# Side-chain replacements in a nanobody against a bacterial DUF2188 protein

Target, a bacterial DUF2188 domain-containing protein (possibly one domain of it): MSKKDVHVVPHPEGWVVKREGADRASSVHDRKADALDAGRDLARKDEVELVIHGQDGKIHDSDSYGNDPHPPGDEKH

Starting nanobody (VHH): QVQLVESGGGLVQPGGSLRLSCVDSRSIVSISLMNWYRQAPGKERELVAALSDTGKTRYADSVKGRFTISRDNAKNTVYLQMRDLKPEDTAVYYCNLLDWNTIKPAPWGQGTQVTVSS

Folding the sequences together gives this model.
């Protein structure tokens, strides 16, 4: 049924890319941009959400790479 | 139901010390990332200190050298030791403990008020 979403999380060693339910991080990066790139790749491959945690402890962004990659006429929201 | 309870705050003079405690109604054995945040009136919440289950730490530049995060697994408690407190440290302090397996934010507790004033 559901795949495990991919999270990008601030961490003492930098930025962690981790899937829900996994025992270990998929990767750890010094730069947020690198973690975002890796997280996007995983989320797109597995067709799941990319959940981005802020350093304020809030979810700042969530992107879906599910079954609707580019609907015509889509507007920014 | 998950509950986080922060305590140890109070009114202190500049240069004083406080130790904050964070107790989780669950066991913290599975917790992989422990964070302290603070929020001053009119400001956004900011990370103050982080501790991983492997013992790595990170601090905001504004508190580095003055604050120490730690935990005691036997007491199921995460601490924030604050020394050399300054008026700009005045804020409500929150802990948030992240379960690595689910990796979802826990509900925020009520926090504990720290007020530093002469």
């Amino acid at each position: 049924m559901s795949k495990k979403d991919v999270h990008v999380v601030p961490h003492p060693e930098g930025w962690v890319v981790k899937r829900e339910g996994a025992d270990r991080a998929s990767s750890v990066h010094d730069r947020k941009a690198d973690a975002l790139d890796a997280g996007r790749d995983l989320a797109r491959k597995d067709e799941v959400e990319l959940v981005i945690h802020g350093q304020d402890g809030k979810i700042h962004d969530s992107d879906s790479y599910g079954n609707d990659p580019h609907p015509p006429g889509d507007e920014k929201h | 139901q998950v509950q986080l309870v922060e305590s140890g705050g109070g009114l202190v003079q500049p240069g004083g010390s406080l130790r904050l405690s964070c107790v989780d109604s669950r066991s913290i054995v599975s917790i992989s990332l422990m964070n302290w945040y603070r929020q001053a009136p009119g400001k956004e919440r900011e990370l103050v200190a982080a501790l991983s289950d492997t013992g790595k730490t990170r601090y905001a530049d504004s508190v580095k050298g003055r604050f120490t995060i730690s935990r005691d697994n036997a007491k199921n408690t995460v601490y924030l030791q604050m020394r050399d407190l300054k008026p700009e440290d005045t804020a409500v302090y929150y802990c948030n403990l992240l379960d690595w397996n689910t990796i979802k934010p826990a509900p925020w507790g009520q926090g504990t008020q720290v007020t530093v004033s002469s």

The target site comprised strand residues H7, V9, P10, H11, V16, K18, R19, H53, G57 and K58, and loop residues P12, E13, E20 to D23, Q55 and D56. Numbering runs sequentially along each chain, without an antibody scheme. Every structure and binding verdict here came from computation, not experiment.

Each round applied replacements to the working design, the best found up to that point. The starting nanobody had no reliably predicted position on the target.

## 1. L51Y + S52P

L51Y + S52P, both in CDR2, gave a poorer predicted binder than the start. Neither sequence could be placed reliably, so contacts offered no explanation. The starting nanobody remained the working design.

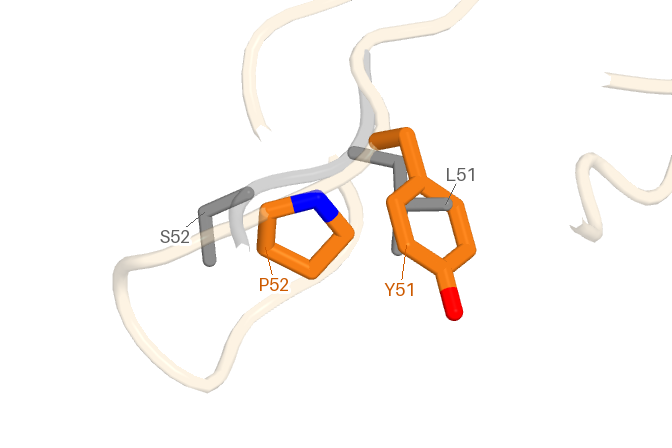
L51Y + S52P, with the old binder laid onto the new pose, old side chains gray and new ones orange; target residues, blue in close-ups, are too distant to appear. These views use one predicted model apiece and draw its polar contacts as dashes; a bond that most other predictions lack is treated as absent in the text.

## 2. T57D

With T57D in CDR2, the nanobody was about as likely to bind as before, by the model. Its placement stayed uncertain with either threonine or negatively charged aspartate, and the replacement was dropped.

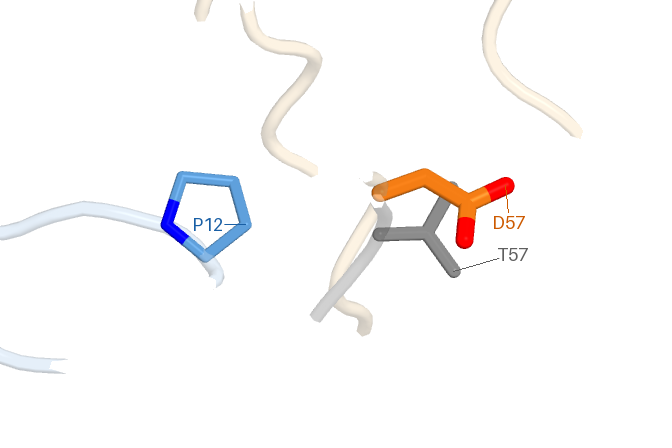
T57D with target P12.

## 3. L51F + I103F

L51F + I103F produced a far better predicted binder, now with a defined position on the target. In CDR3, F103 lay against target H7, V9, K18, E20 and H53, while F51 in CDR2 only grazed target P12.

A phenyl ring offers a broad nonpolar face to histidine rings, valine and the carbon stems of charged side chains. That made F103 the more plausible contributor, although this round did not separate the two. Both replacements entered the working design.

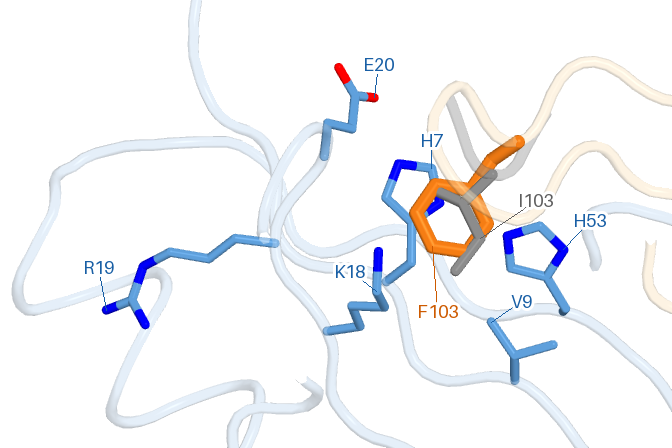
I103F among target H7, V9, K18, R19, E20 and H53.

## 4. K56S + L98F

By the model, K56S + L98F left the nanobody far less likely to bind. In the working design, CDR2 residue K56 touched target E13 and formed a salt bridge with it, and CDR3 residue L98 rested on target H53. The variant had no dependable placement. Serine lacks lysine's reach and charge, and phenylalanine may have crowded the histidine, so either could have been responsible. Neither was kept.

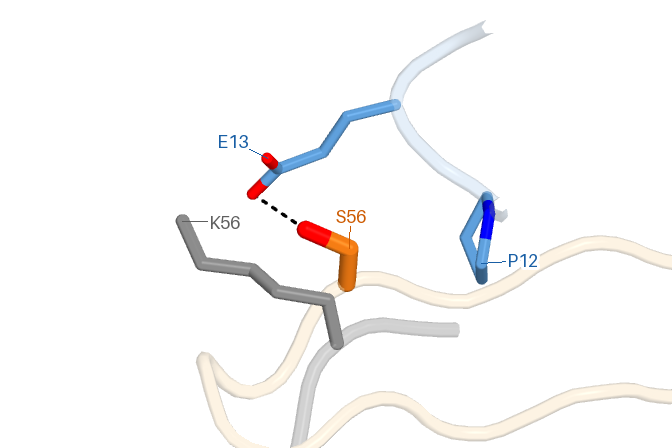
K56S with target P12 and E13.

## 5. L33S + T57F

The L33S + T57F variant was a much poorer predicted binder and was discarded. L33 in CDR1 had sat against target H11 and P12, whereas the binder's T57 only brushed P12. Afterwards, the model could not settle on a complex. Shrinking leucine to a polar serine plausibly removed useful nonpolar contact, though the added bulk at position 57 could also have mattered.

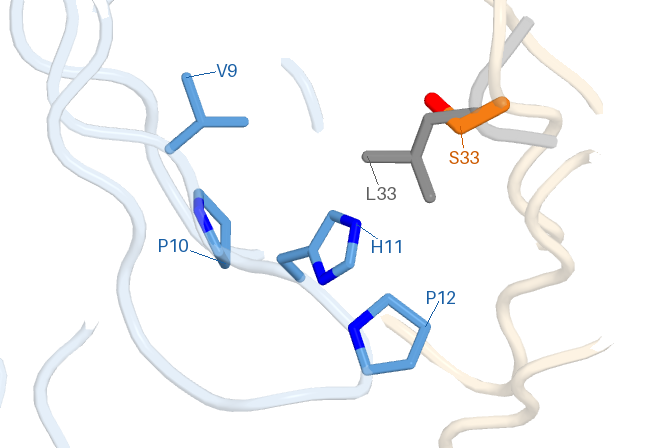
L33S, laid onto the earlier design's pose, with target V9, P10, H11 and P12.

## 6. T57I + N101Y

T57I + N101Y made the nanobody more likely to bind, by the model, and both were carried forward. I57 kept threonine's marginal contact with target P12. In CDR3, Y101 kept the main-chain hydrogen bond to the backbone of target G21, a bond that requires no particular side chain.

Elsewhere, binder K56 lost its salt bridge to target E13, and F103 lost contact with target V9. These changes did not explain the gain, and neither replacement could be credited alone.

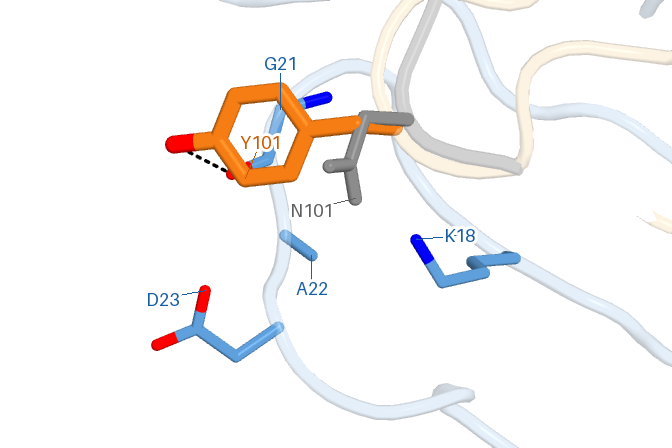
N101Y with target K18, G21, A22 and D23.

## 7. L33I

L33I yielded a far poorer predicted binder than the working design. Leucine had contacted both target H11 and P12, but isoleucine retained only H11. Binder D53 gained a hydrogen bond to target H11, and F103 regained target V9, without making up the loss.

Isoleucine matches leucine in size but branches closer to the backbone, suggesting that this position depended on shape as well as hydrophobicity. L33 stayed.

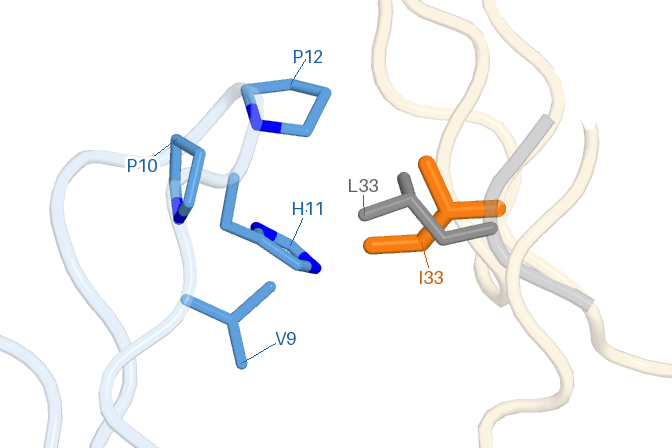
L33I beside target V9, P10, H11 and P12.

## 8. L33F

With L33F, binding became far less likely, by the model. Leucine's contacts with target H11 and P12 gave way to an uncertain placement, and the replacement was rejected. The ring may have been too bulky. Together with the serine and isoleucine variants, this pointed to a close fit around leucine.

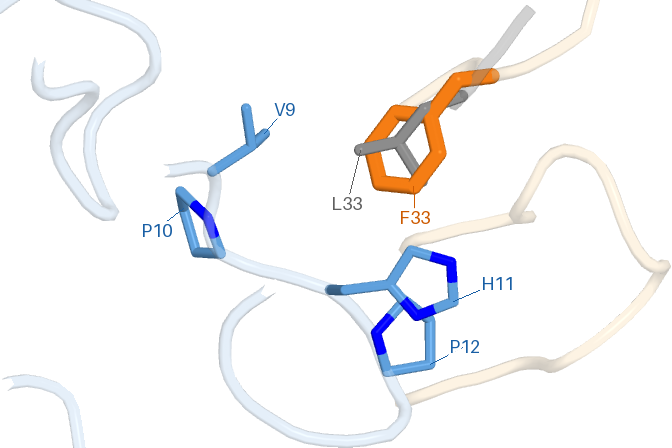
L33F beside target V9, P10, H11 and P12.

## 9. I57M + F103Y

I57M + F103Y resulted in a much poorer predicted binder and was not retained. I57 had been at the fringe of target P12, while F103 had lain against target H7, K18 and E20. No reliable complex emerged for the variant. Tyrosine's hydroxyl can be costly to bury without a hydrogen-bond partner, a possible cause here, but its effect was not separated from that of methionine.

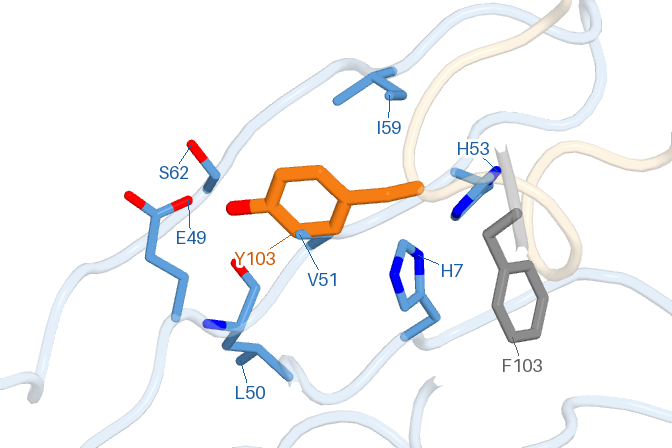
F103Y, laid onto the earlier design's pose, with target H7, E49, L50, V51, H53, I59 and S62.

## 10. S52Q + T102R

The model rated S52Q + T102R far less likely to bind and could not position it with confidence. S52 in CDR2 had fitted against target H11 and P12, and T102 in CDR3 had skimmed target E20. Glutamine may have needed more room than serine's place allowed. Arginine could in principle pair with the glutamate, but nothing supported such a pairing here. Both were dropped.

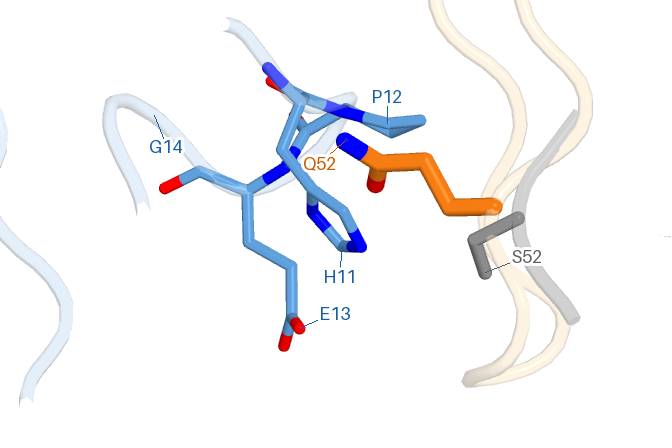
S52Q, laid onto the earlier design's pose, with target H11, P12, E13 and G14.

## 11. L33F + A50E

L33F + A50E was a far poorer predicted binder, leaving the working design unchanged. L33 had met target H11 and P12, and A50 in CDR2 had also contacted P12; the variant's placement was unresolved. A charged glutamate seemed ill suited to a proline ring, but L33F had already caused a large loss alone, so the effect of A50E remained unknown.

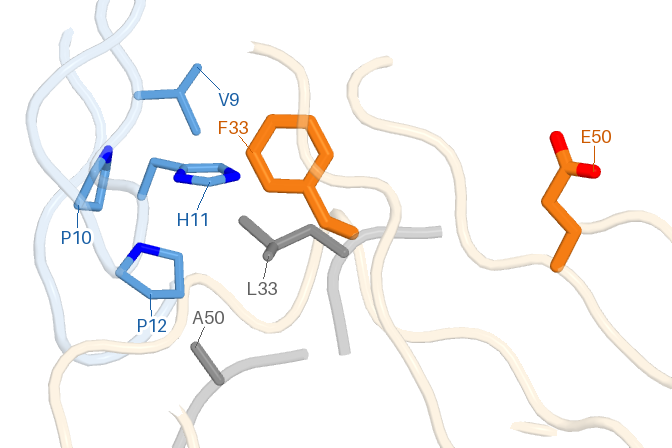
L33F + A50E with target V9, P10, H11 and P12.

## 12. I57L + W100I

After I57L + W100I, the nanobody was much less likely to bind, by the model, and lacked a trustworthy placement. W100 in CDR3 had covered target V9, H11, V16 and K18, and its backbone had hydrogen-bonded to K18. I57 had only glanced off target P12. Isoleucine cannot span the surface of a tryptophan ring, making W100I the likelier cause, though it was not tested alone. The pair was discarded.

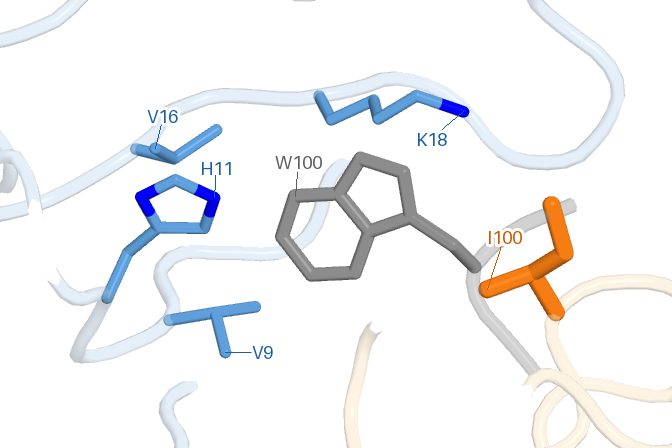
W100I, laid onto the earlier design's pose, with target V9, H11, V16 and K18.

## 13. S52Q + Y101Q

Combining S52Q + Y101Q gave a far poorer predicted binder, which was set aside. S52 had contacted target H11 and P12, and Y101 had shared a backbone hydrogen bond with target G21. The variant's contacts could not be assigned. Glutamine could in principle make the same backbone bond, and both variants carrying S52Q had fared badly. Suspicion therefore fell on position 52, although neither round isolated it.

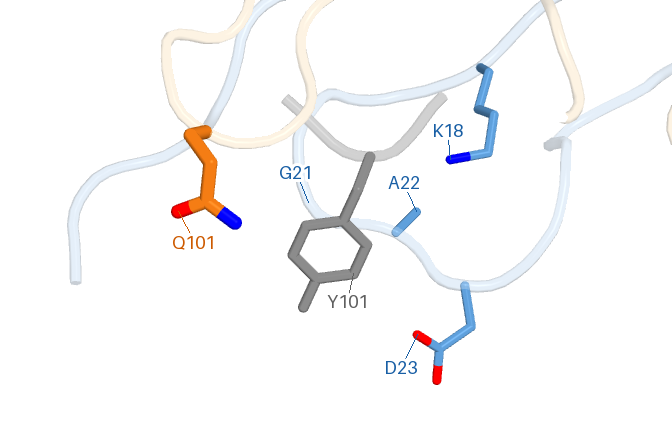
Y101Q, laid onto the earlier design's pose, with target K18, G21, A22 and D23.

## 14. L98P

L98P alone made binding far less likely, by the model. Leucine had leaned on target H53, whereas the proline variant found no clear position. Proline shortens the side chain, removes a backbone NH and restricts the main chain, so it may have both lost that contact and distorted the base of CDR3. L98 was retained.

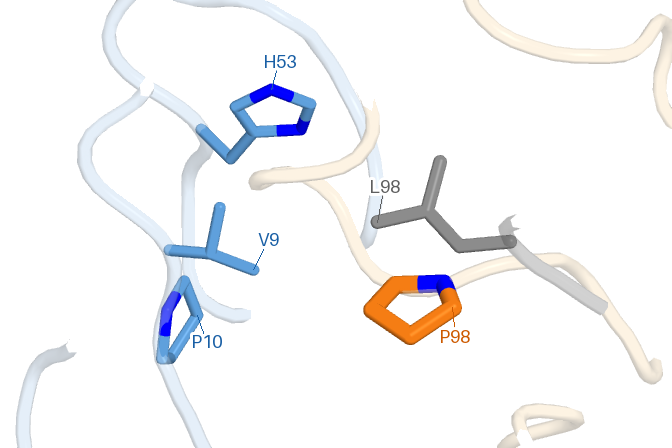
L98P, laid onto the earlier design's pose, with target V9, P10 and H53.

## 15. M34K

M34K in CDR1 gave a better predicted binder and joined the working design. Neither methionine nor lysine touched the target consistently, so contacts did not account for the result. An indirect effect on neighbouring L33 or on loop shape was possible but not shown.

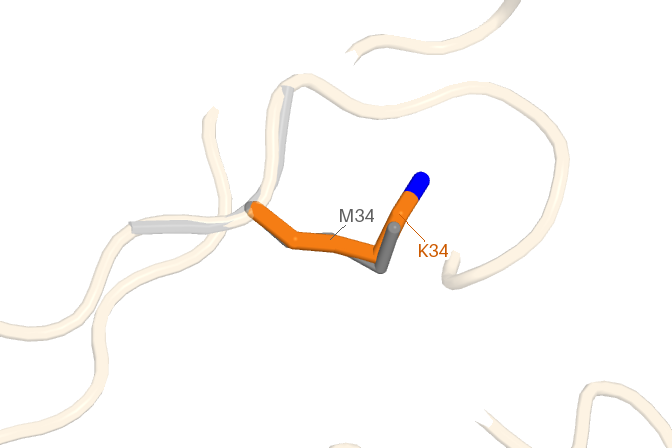
M34K, with no target residue near enough to be drawn.

## 16. F51L + K56Y

F51L + K56Y was about as good a predicted binder as the working design and was not adopted. Restored L51 grazed target P12 just as phenylalanine had, and Y56 took over lysine's contacts with target P12 and E13. The similar contacts were consistent with the similar outcome.

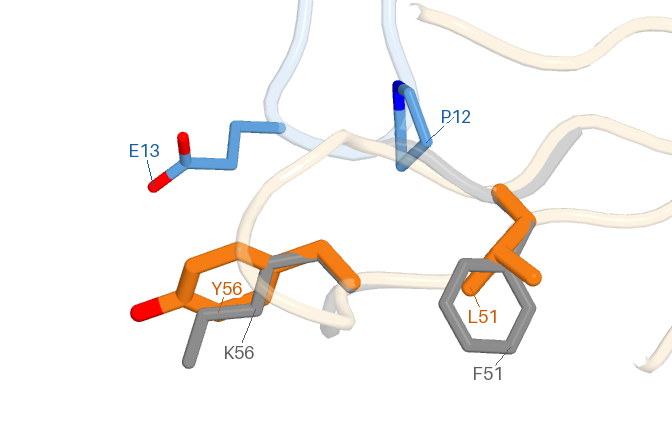
F51L + K56Y with target P12 and E13.

## 17. K56Y

K56Y by itself left the modelled likelihood of binding essentially unchanged, and lysine stayed. Both side chains lay against target P12 and E13, suggesting that a positive charge was unnecessary here. Comparison with round 16 also implied that F51 added little at this stage, indirectly supporting I103F as the main source of the gain in round 3.

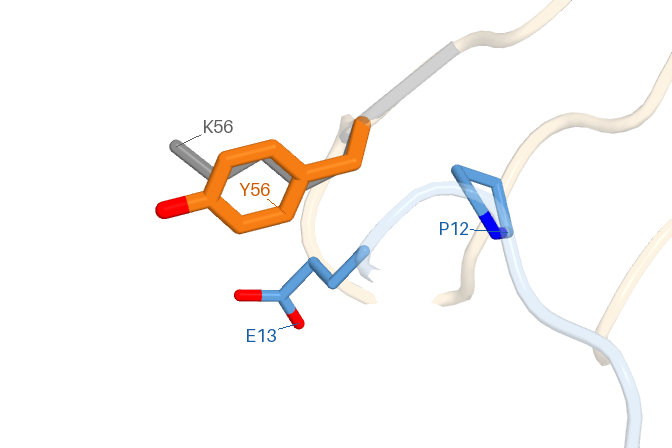
K56Y with target P12 and E13.

## 18. S52Y

S52Y made a much poorer predicted binder and was rejected. Serine had nestled against target H11 and P12, but with tyrosine the complex became uncertain. This single replacement strengthened the inference from the glutamine variants that position 52 had little spare room.

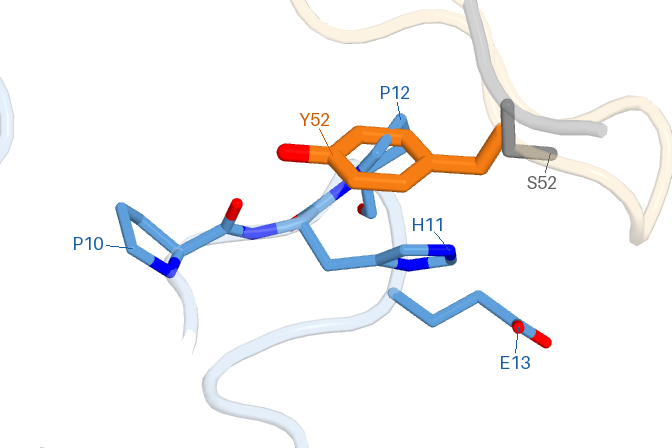
S52Y, laid onto the earlier design's pose, with target P10, H11, P12 and E13.

## Final design and what the predictions favored

The best design carried M34K + L51F + T57I + N101Y + I103F: QVQLVESGGGLVQPGGSLRLSCVDSRSIVSISLKNWYRQAPGKERELVAAFSDTGKIRYADSVKGRFTISRDNAKNTVYLQMRDLKPEDTAVYYCNLLDWYTFKPAPWGQGTQVTVSS

It was a far better predicted binder than the start, with a confidently modelled interface.

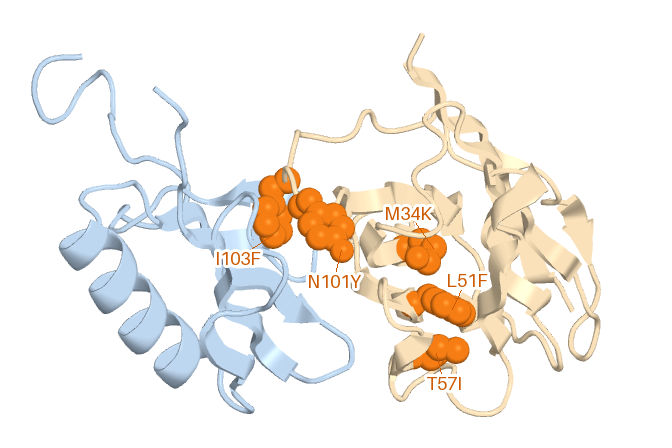
The final complex, with the target pale blue, the binder pale orange and side chains that differ from the start as orange spheres.

In CDR3, the predictions favored large nonpolar side chains: W100 across target V9, H11, V16 and K18, F103 against target H7, K18 and E20, and L98 on target H53. Backbone hydrogen bonds from W100 to target K18 and from Y101 to target G21 accompanied them.

Around target H11 and P12, they favored a close fit, with leucine at binder position 33 and a small residue such as serine at 52. Binder A50 and R58 also contacted P12. Position 56 accepted lysine or tyrosine, and 51 appeared to accept leucine or phenylalanine. K34 and the I57 and Y101 pair were favored for reasons the contacts did not reveal.

The framework also took part, though it was never varied. Binder Y37 met target D56 and G57, W108 met target G57, and binder R45 and L47 hydrogen-bonded to the backbones of target D56 and Q55, respectively. Like charges remained close between binder E44 and target D56, and between binder R45 and target K58.

The clearest things to avoid, by the model, were isoleucine or phenylalanine at 33, bulk at 52 and proline at 98. Shrinking W100, enlarging L98 and adding a hydroxyl to F103 also looked unfavorable, but only on the evidence of paired replacements.